The binder covers a largely helical surface near the N-terminus of the target, a DUF2693 domain-containing protein from Rikenellaceae. Leucine, methionine and aromatic side chains make much of this surface hydrophobic, with several basic and polar residues alongside them. The binder is a nanobody, and residues are numbered sequentially along each chain, not by an antibody scheme.

Target sequence: MKRNDLQMIMRRAWTIARTTGKTFNICLVKAWSLYRLTQRMRAGVVRFAYEKADGTLRRAAGTLHEVAATIKGTGRPNDALTIRYYDVEADGWRSFKVENFVTVY

Starting nanobody: QVKLEESGGGLVQAGRSLRLSCAASEHGSGAALLGWFRQAPGKERESVAVILVRFDLPSYADSVKGRFTISRDNAKKTLYLQMNSLKPEDTAVYYCAAIFLGEGVRFSWGQGTQVTVSS

This is the structural model for those sequences.
């Protein structure tokens, strides 16, 4: 695991803690899950769920595999606030706030 | 399994300093992070400071930035928390933790040391 990966995990954990007020244990578990999700999405399509802004659940089939080059290298890296992914069912890019992540299934 | 033993807590007046120590077993070198956490009465345990072991890279809760410093002494297998300019709101049981990243996240906790800051 690279230095930048660990730094992003930590930034996300602190972001979730500041946003939700939840304990760091819970926030770090979620940040680690998001790291694993992004690693798996670089290798293929992953099914996962998150809460939309209106509180309803979105079930997504998302990937980062071979789509970064196709999307013209839009250049916005994932950051501590959001996860961006290509939604293969919606045929387009979507994003969600890190604190709204629910699970991989 | 890593064993963690905290020391250095006590009663101190506001504005003063304390240094907490945490002795770790030799097997604690497998942790991805080491950290200090605290729990005040009636509140949930919160992170204070964590350090990325491999890169010696610290991060801090906003409430302690500039006042607290996390550090390590590899020769002694010891984690430190230097706490300066202490405030009554810093009163808590302070825990040392080793954090392992694998299939999930696993925490190993010390027993805790009480820090009480009087006004």

At the start, the binder's CDR2 lies mainly against target residues from M1 to W14, its CDR3 runs along the helix from N25 to R36, and its framework covers W14 and T23 to N25. All structures and binding changes here are computed, not measured at the bench. Each mutation is made on the best design so far, called the template.

The first design carries G102I, at a CDR3 glycine whose backbone hydrogen-bonds to target W32. Predicted outcome: loss of affinity. The isoleucine only grazes target W32 and R36, and the hydrogen bond is gone. The loop may need glycine's backbone freedom to make that bond, and G102 stays.

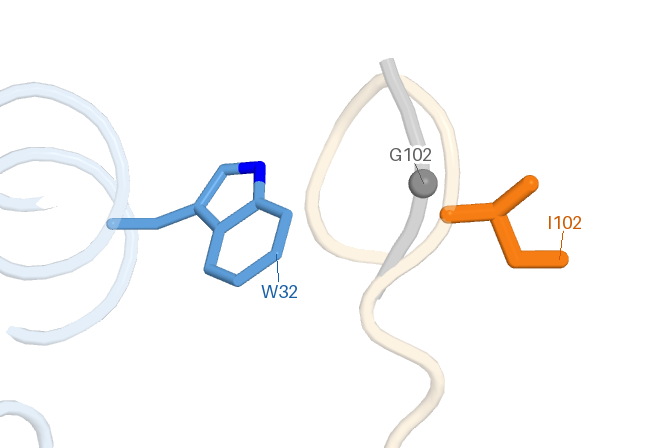
Close-up of G102I beside target W32, with the old side chain in gray, the new one in orange and the target in blue. Here and below, any dashes link polar atoms that lie close in one sampled model; a bond that most other predictions lack is treated as absent in the text.

R54Y replaces a CDR2 arginine that hydrogen-bonds to the backbone of target M1. Modeling suggests that the binder retains its affinity. The tyrosine finds no lasting partner, while binder F55 gains contact with target K2 and binder D62 forms a salt bridge with target R18. Either the bond to M1 is worth little or these gains offset it. The template is unchanged.

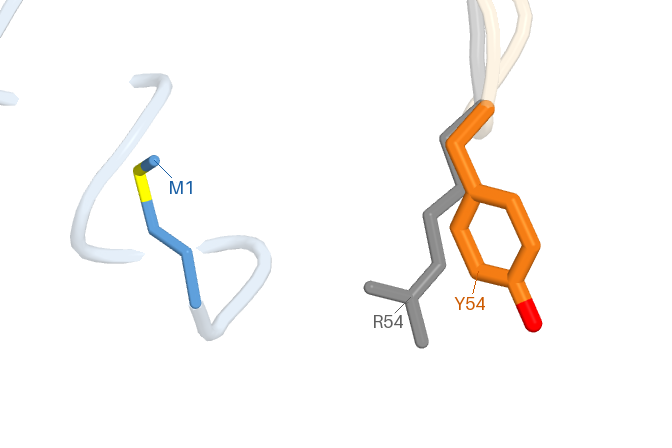
R54Y, shown with target M1.

F107K changes the CDR3 phenylalanine that rests against target N25. With it installed, the nanobody is predicted to be a far inferior binder. No reliable placement on the target emerges. A flexible, charged lysine probably cannot replace the flat face that the ring offers to the helix, and F107 is kept.

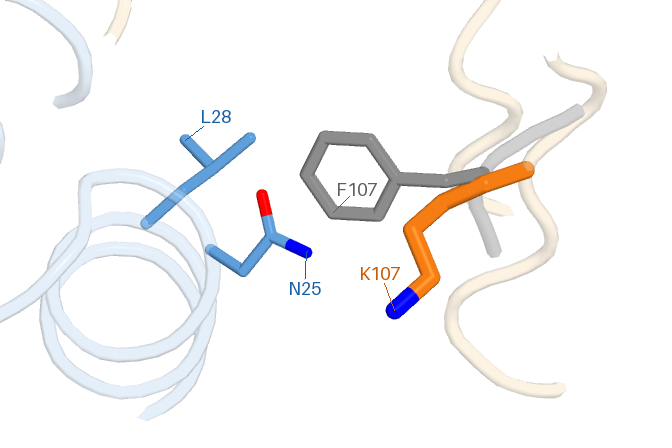
F107K laid onto the template's pose, with target N25 and L28.

V105A shortens a CDR3 valine that sits among target L28, V29 and W32. There is reason to expect that this makes binding weaker. The binder's position becomes uncertain, so no new contacts can be assigned. Alanine is likely too small to fill this hydrophobic spot, and the valine stays.

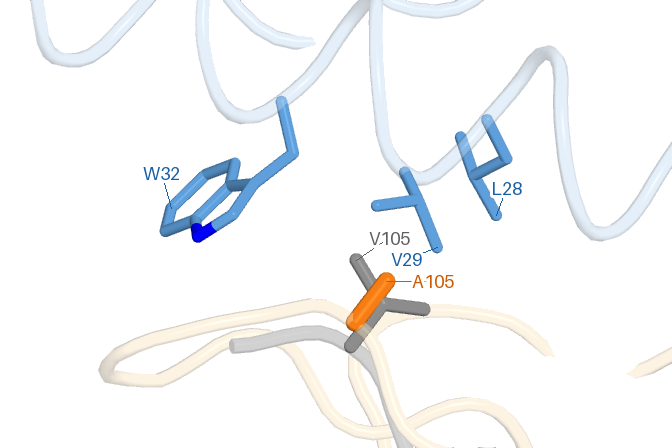
V105A among target L28, V29 and W32.

G104K adds a long, charged side chain at a CDR3 glycine that only brushes target W32 and R36. Predicted outcome: essentially no change in affinity. The lysine makes no persistent contact, which suggests that it points into solvent. The salt bridge from binder D62 to target R18 appears again without an evident benefit, and the mutation is not carried forward.

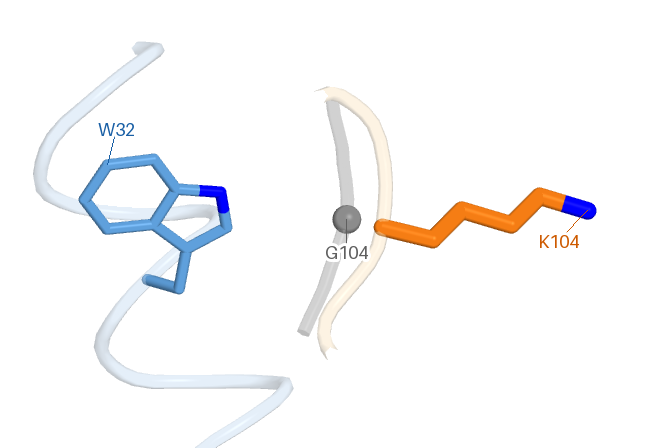
G104K, shown with target W32.

F55Y adds a hydroxyl to a CDR2 ring lying against target R3 and L6. In the model, the binder holds about the same affinity. The tyrosine keeps those contacts, reaches target K2 and hydrogen-bonds to the backbone of R3. The new bond may only repay the cost of taking the hydroxyl out of water. The template keeps F55.

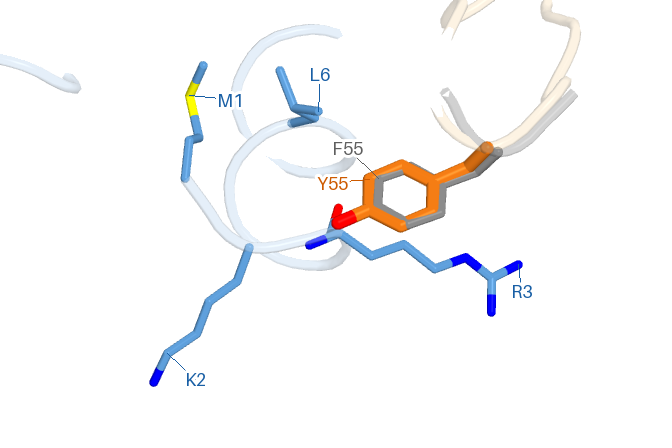
F55Y with target M1, K2, R3 and L6.

L101I swaps in an isomer for the CDR3 leucine that leans on target W32. The result is expected to be a much poorer binder. The complex has no dependable arrangement. Since size and hydrophobicity hardly change, shape is the likely cause: isoleucine branches next to the backbone, which could disturb the loop or its fit against the indole. L101 remains.

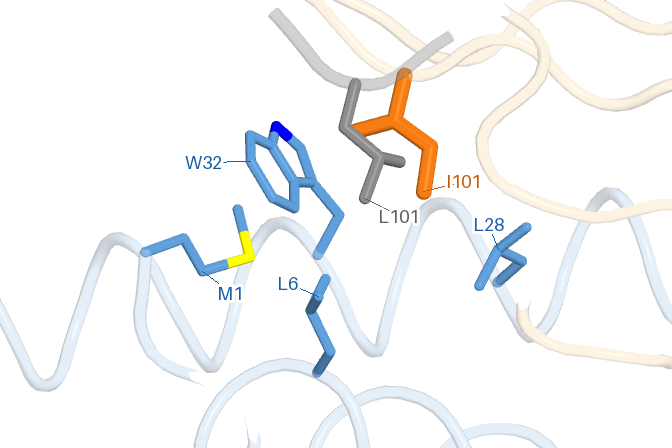
L101I with target M1, L6, L28 and W32.

V105Y puts a large aromatic residue in place of the valine that contacts target L28, V29 and W32. The computed result points to much weaker binding, and the model cannot place the binder with confidence. Taken with the alanine result, this suggests a space that fits valine closely and has no room for a ring. The mutation is dropped.

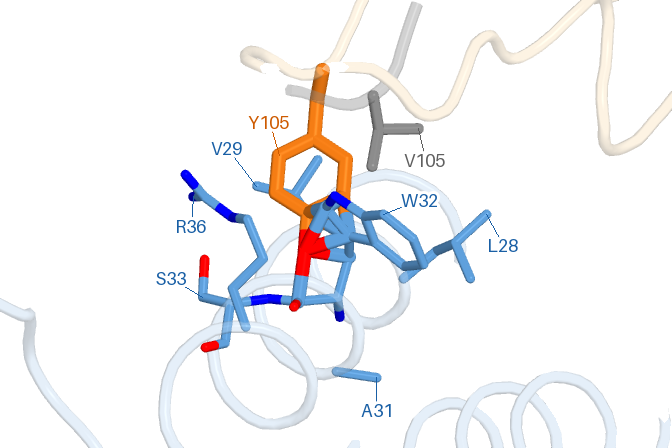
V105Y with target L28, V29, A31, W32, S33 and R36.

I99W enlarges a CDR3 isoleucine that touches target L28. Predicted outcome: loss of affinity. The bound geometry is too uncertain to show what the tryptophan does. Its bulk plausibly holds CDR3 away from the target helix, and the template keeps I99.

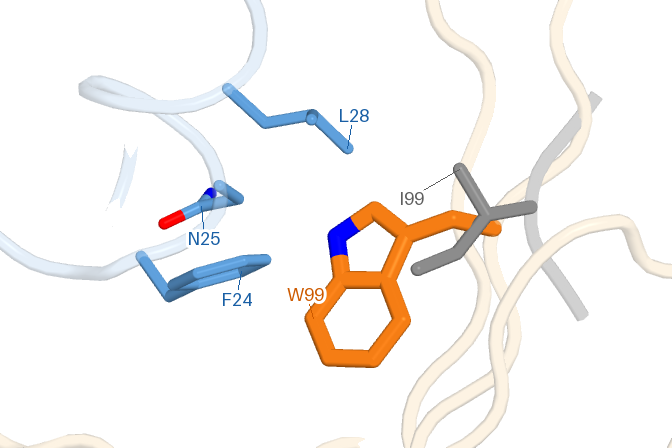
I99W near target F24, N25 and L28.

L52I moves the branch point of a CDR2 leucine that lies against target L6 and M10. Modeling suggests that the binder gains a great deal of affinity. The isoleucine keeps both partners and adds target Q7. Elsewhere, binder L33 reaches target L28, binder F55 reaches target K2, and binder D62 pairs with target R18. Those last two contacts also arise in designs with no predicted gain, so closer packing around binder positions 52 and 33 is the likelier explanation. This design becomes the template.

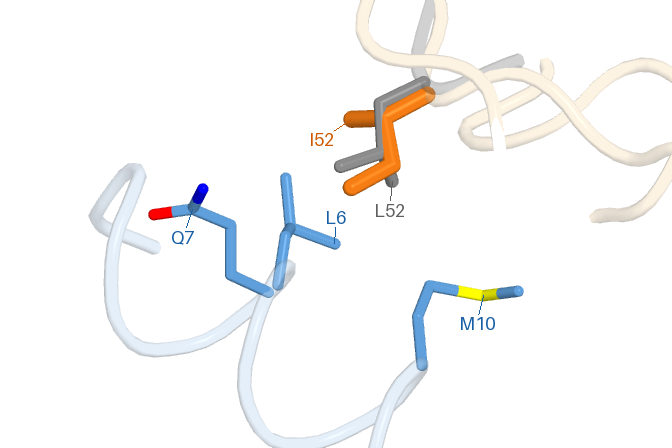
L52I with target L6, Q7 and M10.

On the new template, V105H replaces the CDR3 valine that still meets target L28, V29 and W32. With histidine installed, the nanobody is predicted to be a far worse binder. No trustworthy complex results. Histidine is both larger and more polar than valine, and probably suits this close hydrophobic space on neither count. V105 stays.

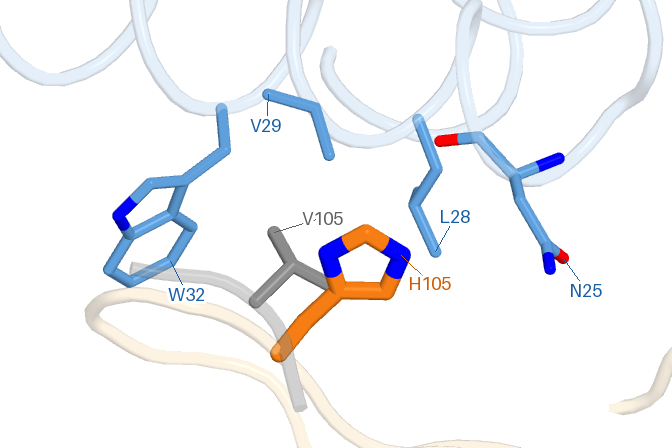
V105H with target N25, L28, V29 and W32.

G28A adds a methyl group at a CDR1 glycine that has no regular contact with the target. There is reason to expect binding that is neither stronger nor weaker. The alanine also stays clear of the target, which probably explains the tolerance. A backbone hydrogen bond from binder G102 to target R36 drops out at no apparent cost. The template is unchanged.

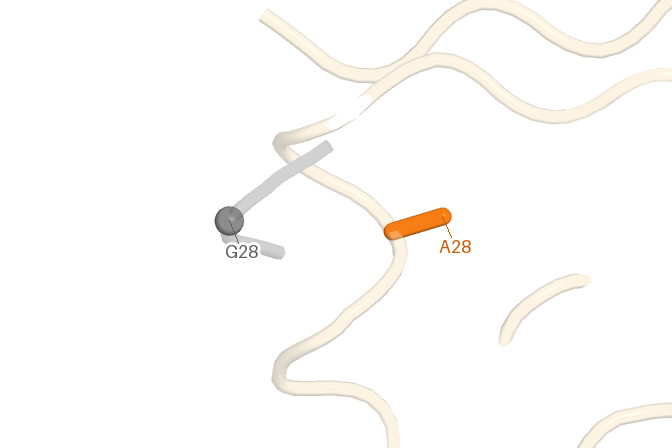
G28A, with the old binder laid onto the new pose and no target residue close enough to draw.

L33I alters the CDR1 leucine that now spans target M10 and L28. Predicted outcome: a large loss of affinity. The isoleucine scarcely reaches either residue, and binder V50, I52 and S59 lose their packing against target F24, Q7 and W14, respectively. Leucine's shape seems to let it bridge these two parts of the target, with the neighboring contacts depending on that fit. L33 is kept.

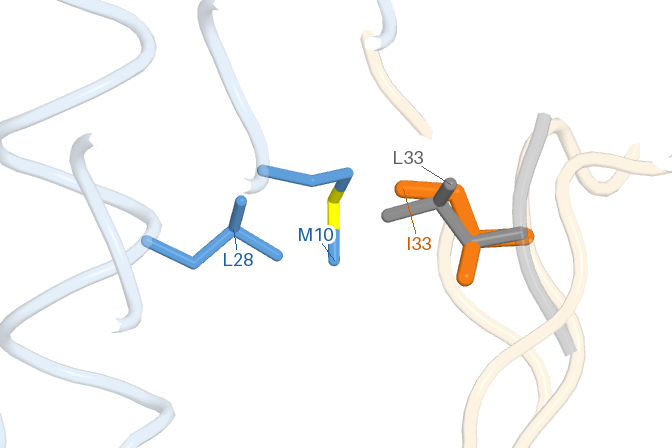
L33I with target M10 and L28.

G104N places a polar amide at the CDR3 glycine that lightly touches target W32. According to the model, the binder's affinity stays about where it is. The asparagine does not settle against the target, consistent with a side chain that faces solvent. The mutation is not adopted.

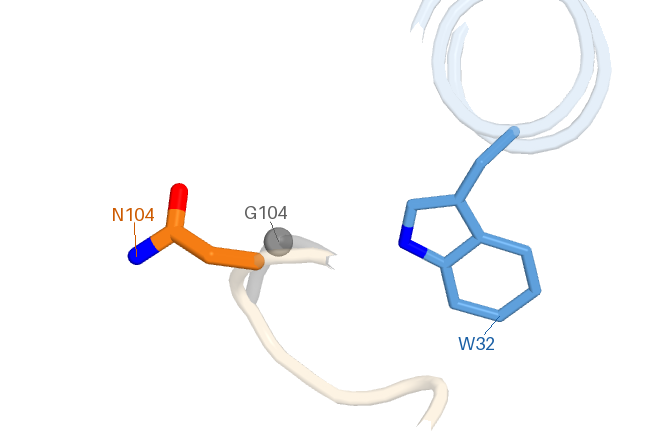
G104N, shown with target W32.

G104S puts a smaller polar residue at the same glycine, on the fringe of target W32. With serine installed, the nanobody is expected to be an equivalent binder. Serine likewise has no stable partner, so this position appears to accept various side chains without using them. The template keeps G104.

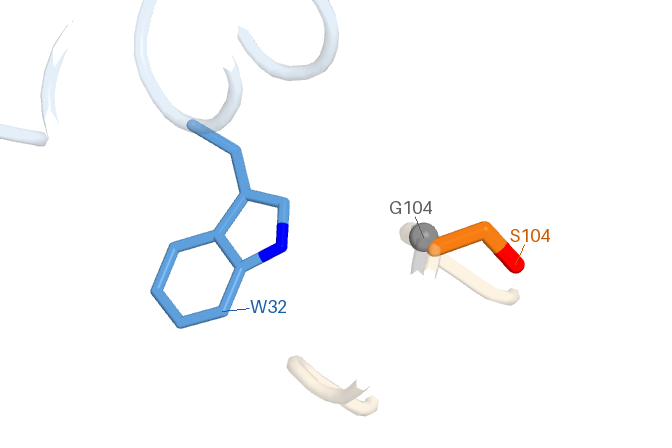
G104S, shown with target W32.

I52W brings a large indole to the CDR2 position where isoleucine contacts target L6, Q7 and M10. There is reason to expect that this makes binding stronger. The tryptophan lies against target L6, I9 and M10, giving up Q7, and hydrogen-bonds to the backbone of L6. Binder L57 shifts from target Q7 to L6 and binder S59 gains target M10, while binder S47 loses target W14 and binder F55 loses target K2. The site seems to have room for a broad hydrophobic group that can also donate a hydrogen bond. This design becomes the template.

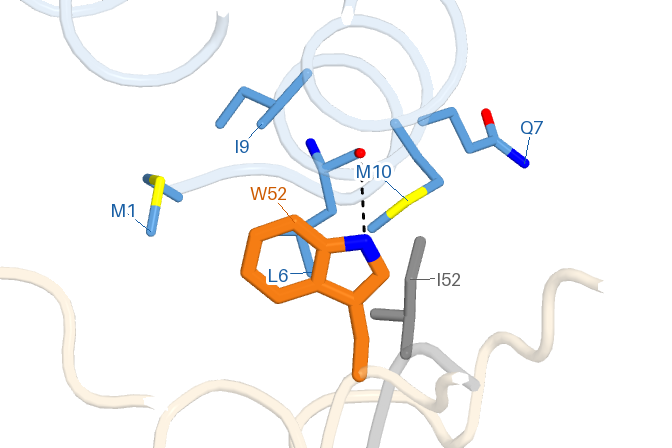
I52W with target M1, L6, Q7, I9 and M10.

I99F introduces a ring at the CDR3 isoleucine resting on target L28. Predicted outcome: loss of affinity. The phenylalanine keeps L28 and adds target N25, but framework residue E44 loses its contact with target T23. The contacts alone do not clearly explain the loss, though the ring may nudge the binder out of position. I99 stays.

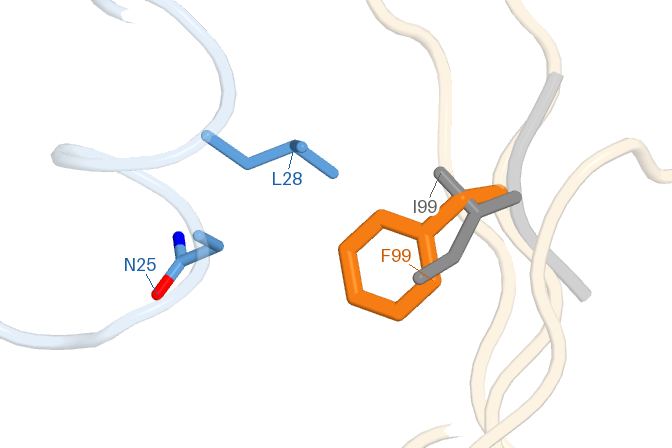
I99F with target N25 and L28.

I99L keeps the size of that isoleucine against target L28 and changes only its branching. Modeling suggests that the binder loses much of its affinity, and its placement on the target becomes unreliable. With tryptophan and phenylalanine also disfavored, the position appears to need isoleucine's particular shape, and bulk alone cannot be the issue. The template is unchanged.

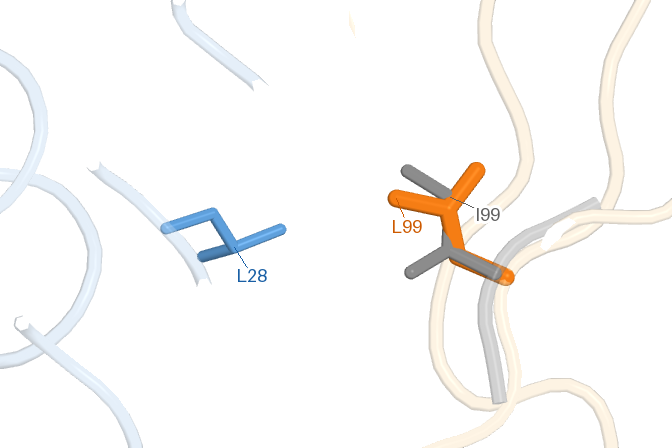
I99L, shown with target L28.

L33F puts an aromatic ring in place of the CDR1 leucine between target M10 and L28. With it installed, the nanobody is predicted to be a far inferior binder. The model reaches no convincing bound arrangement. The ring may be too large or rigid for a site that also disfavors isoleucine, and L33 is retained.

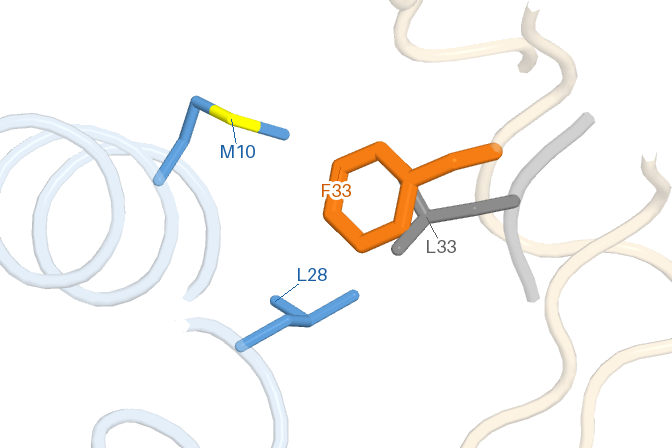
L33F with target M10 and L28.

The best design overall differs from the start only by L52W, reached by way of isoleucine. It is predicted to bind far better than the starting nanobody, and its interface is modeled with confidence.

Final sequence: QVKLEESGGGLVQAGRSLRLSCAASEHGSGAALLGWFRQAPGKERESVAVIWVRFDLPSYADSVKGRFTISRDNAKKTLYLQMNSLKPEDTAVYYCAAIFLGEGVRFSWGQGTQVTVSS

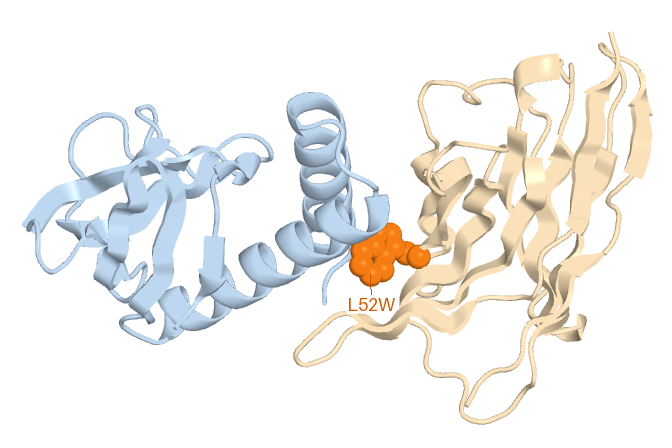
The whole final complex, with the target in pale blue, the binder in pale orange and the L52W side chain as orange spheres.

For this target, the predictions favor closely fitted hydrophobic side chains against the helices. Binder position 52 is where change pays: against target L6 and M10, isoleucine does much better than leucine, and tryptophan does better still, reaching target I9 and the backbone of L6. Around target L28 and W32, the predictions favor the shapes already present. These are binder L33 between target M10 and L28, binder I99 on target L28, binder L101 on target W32, and binder V105 against target V29 and W32. They also favor keeping the ring of binder F107 over target N25, and glycine at binder position 102 with its backbone bond to target W32. Binder F37, S47 and V50 cover target F24, and binder S59 and A61 meet target W14, although no mutation tests these positions.

The predictions argue against rings at binder positions 33, 99 and 105, a smaller residue at 105 and lysine at 107. Leucine and isoleucine should not be treated as interchangeable, since exchanging them brings a large predicted gain at 52 and large predicted losses at 33, 99 and 101. The changes tried at binder positions 28, 54, 55 and 104 leave predicted affinity about the same, even when a hydrogen bond or salt bridge appears, so the fit of the hydrophobic center deserves attention first.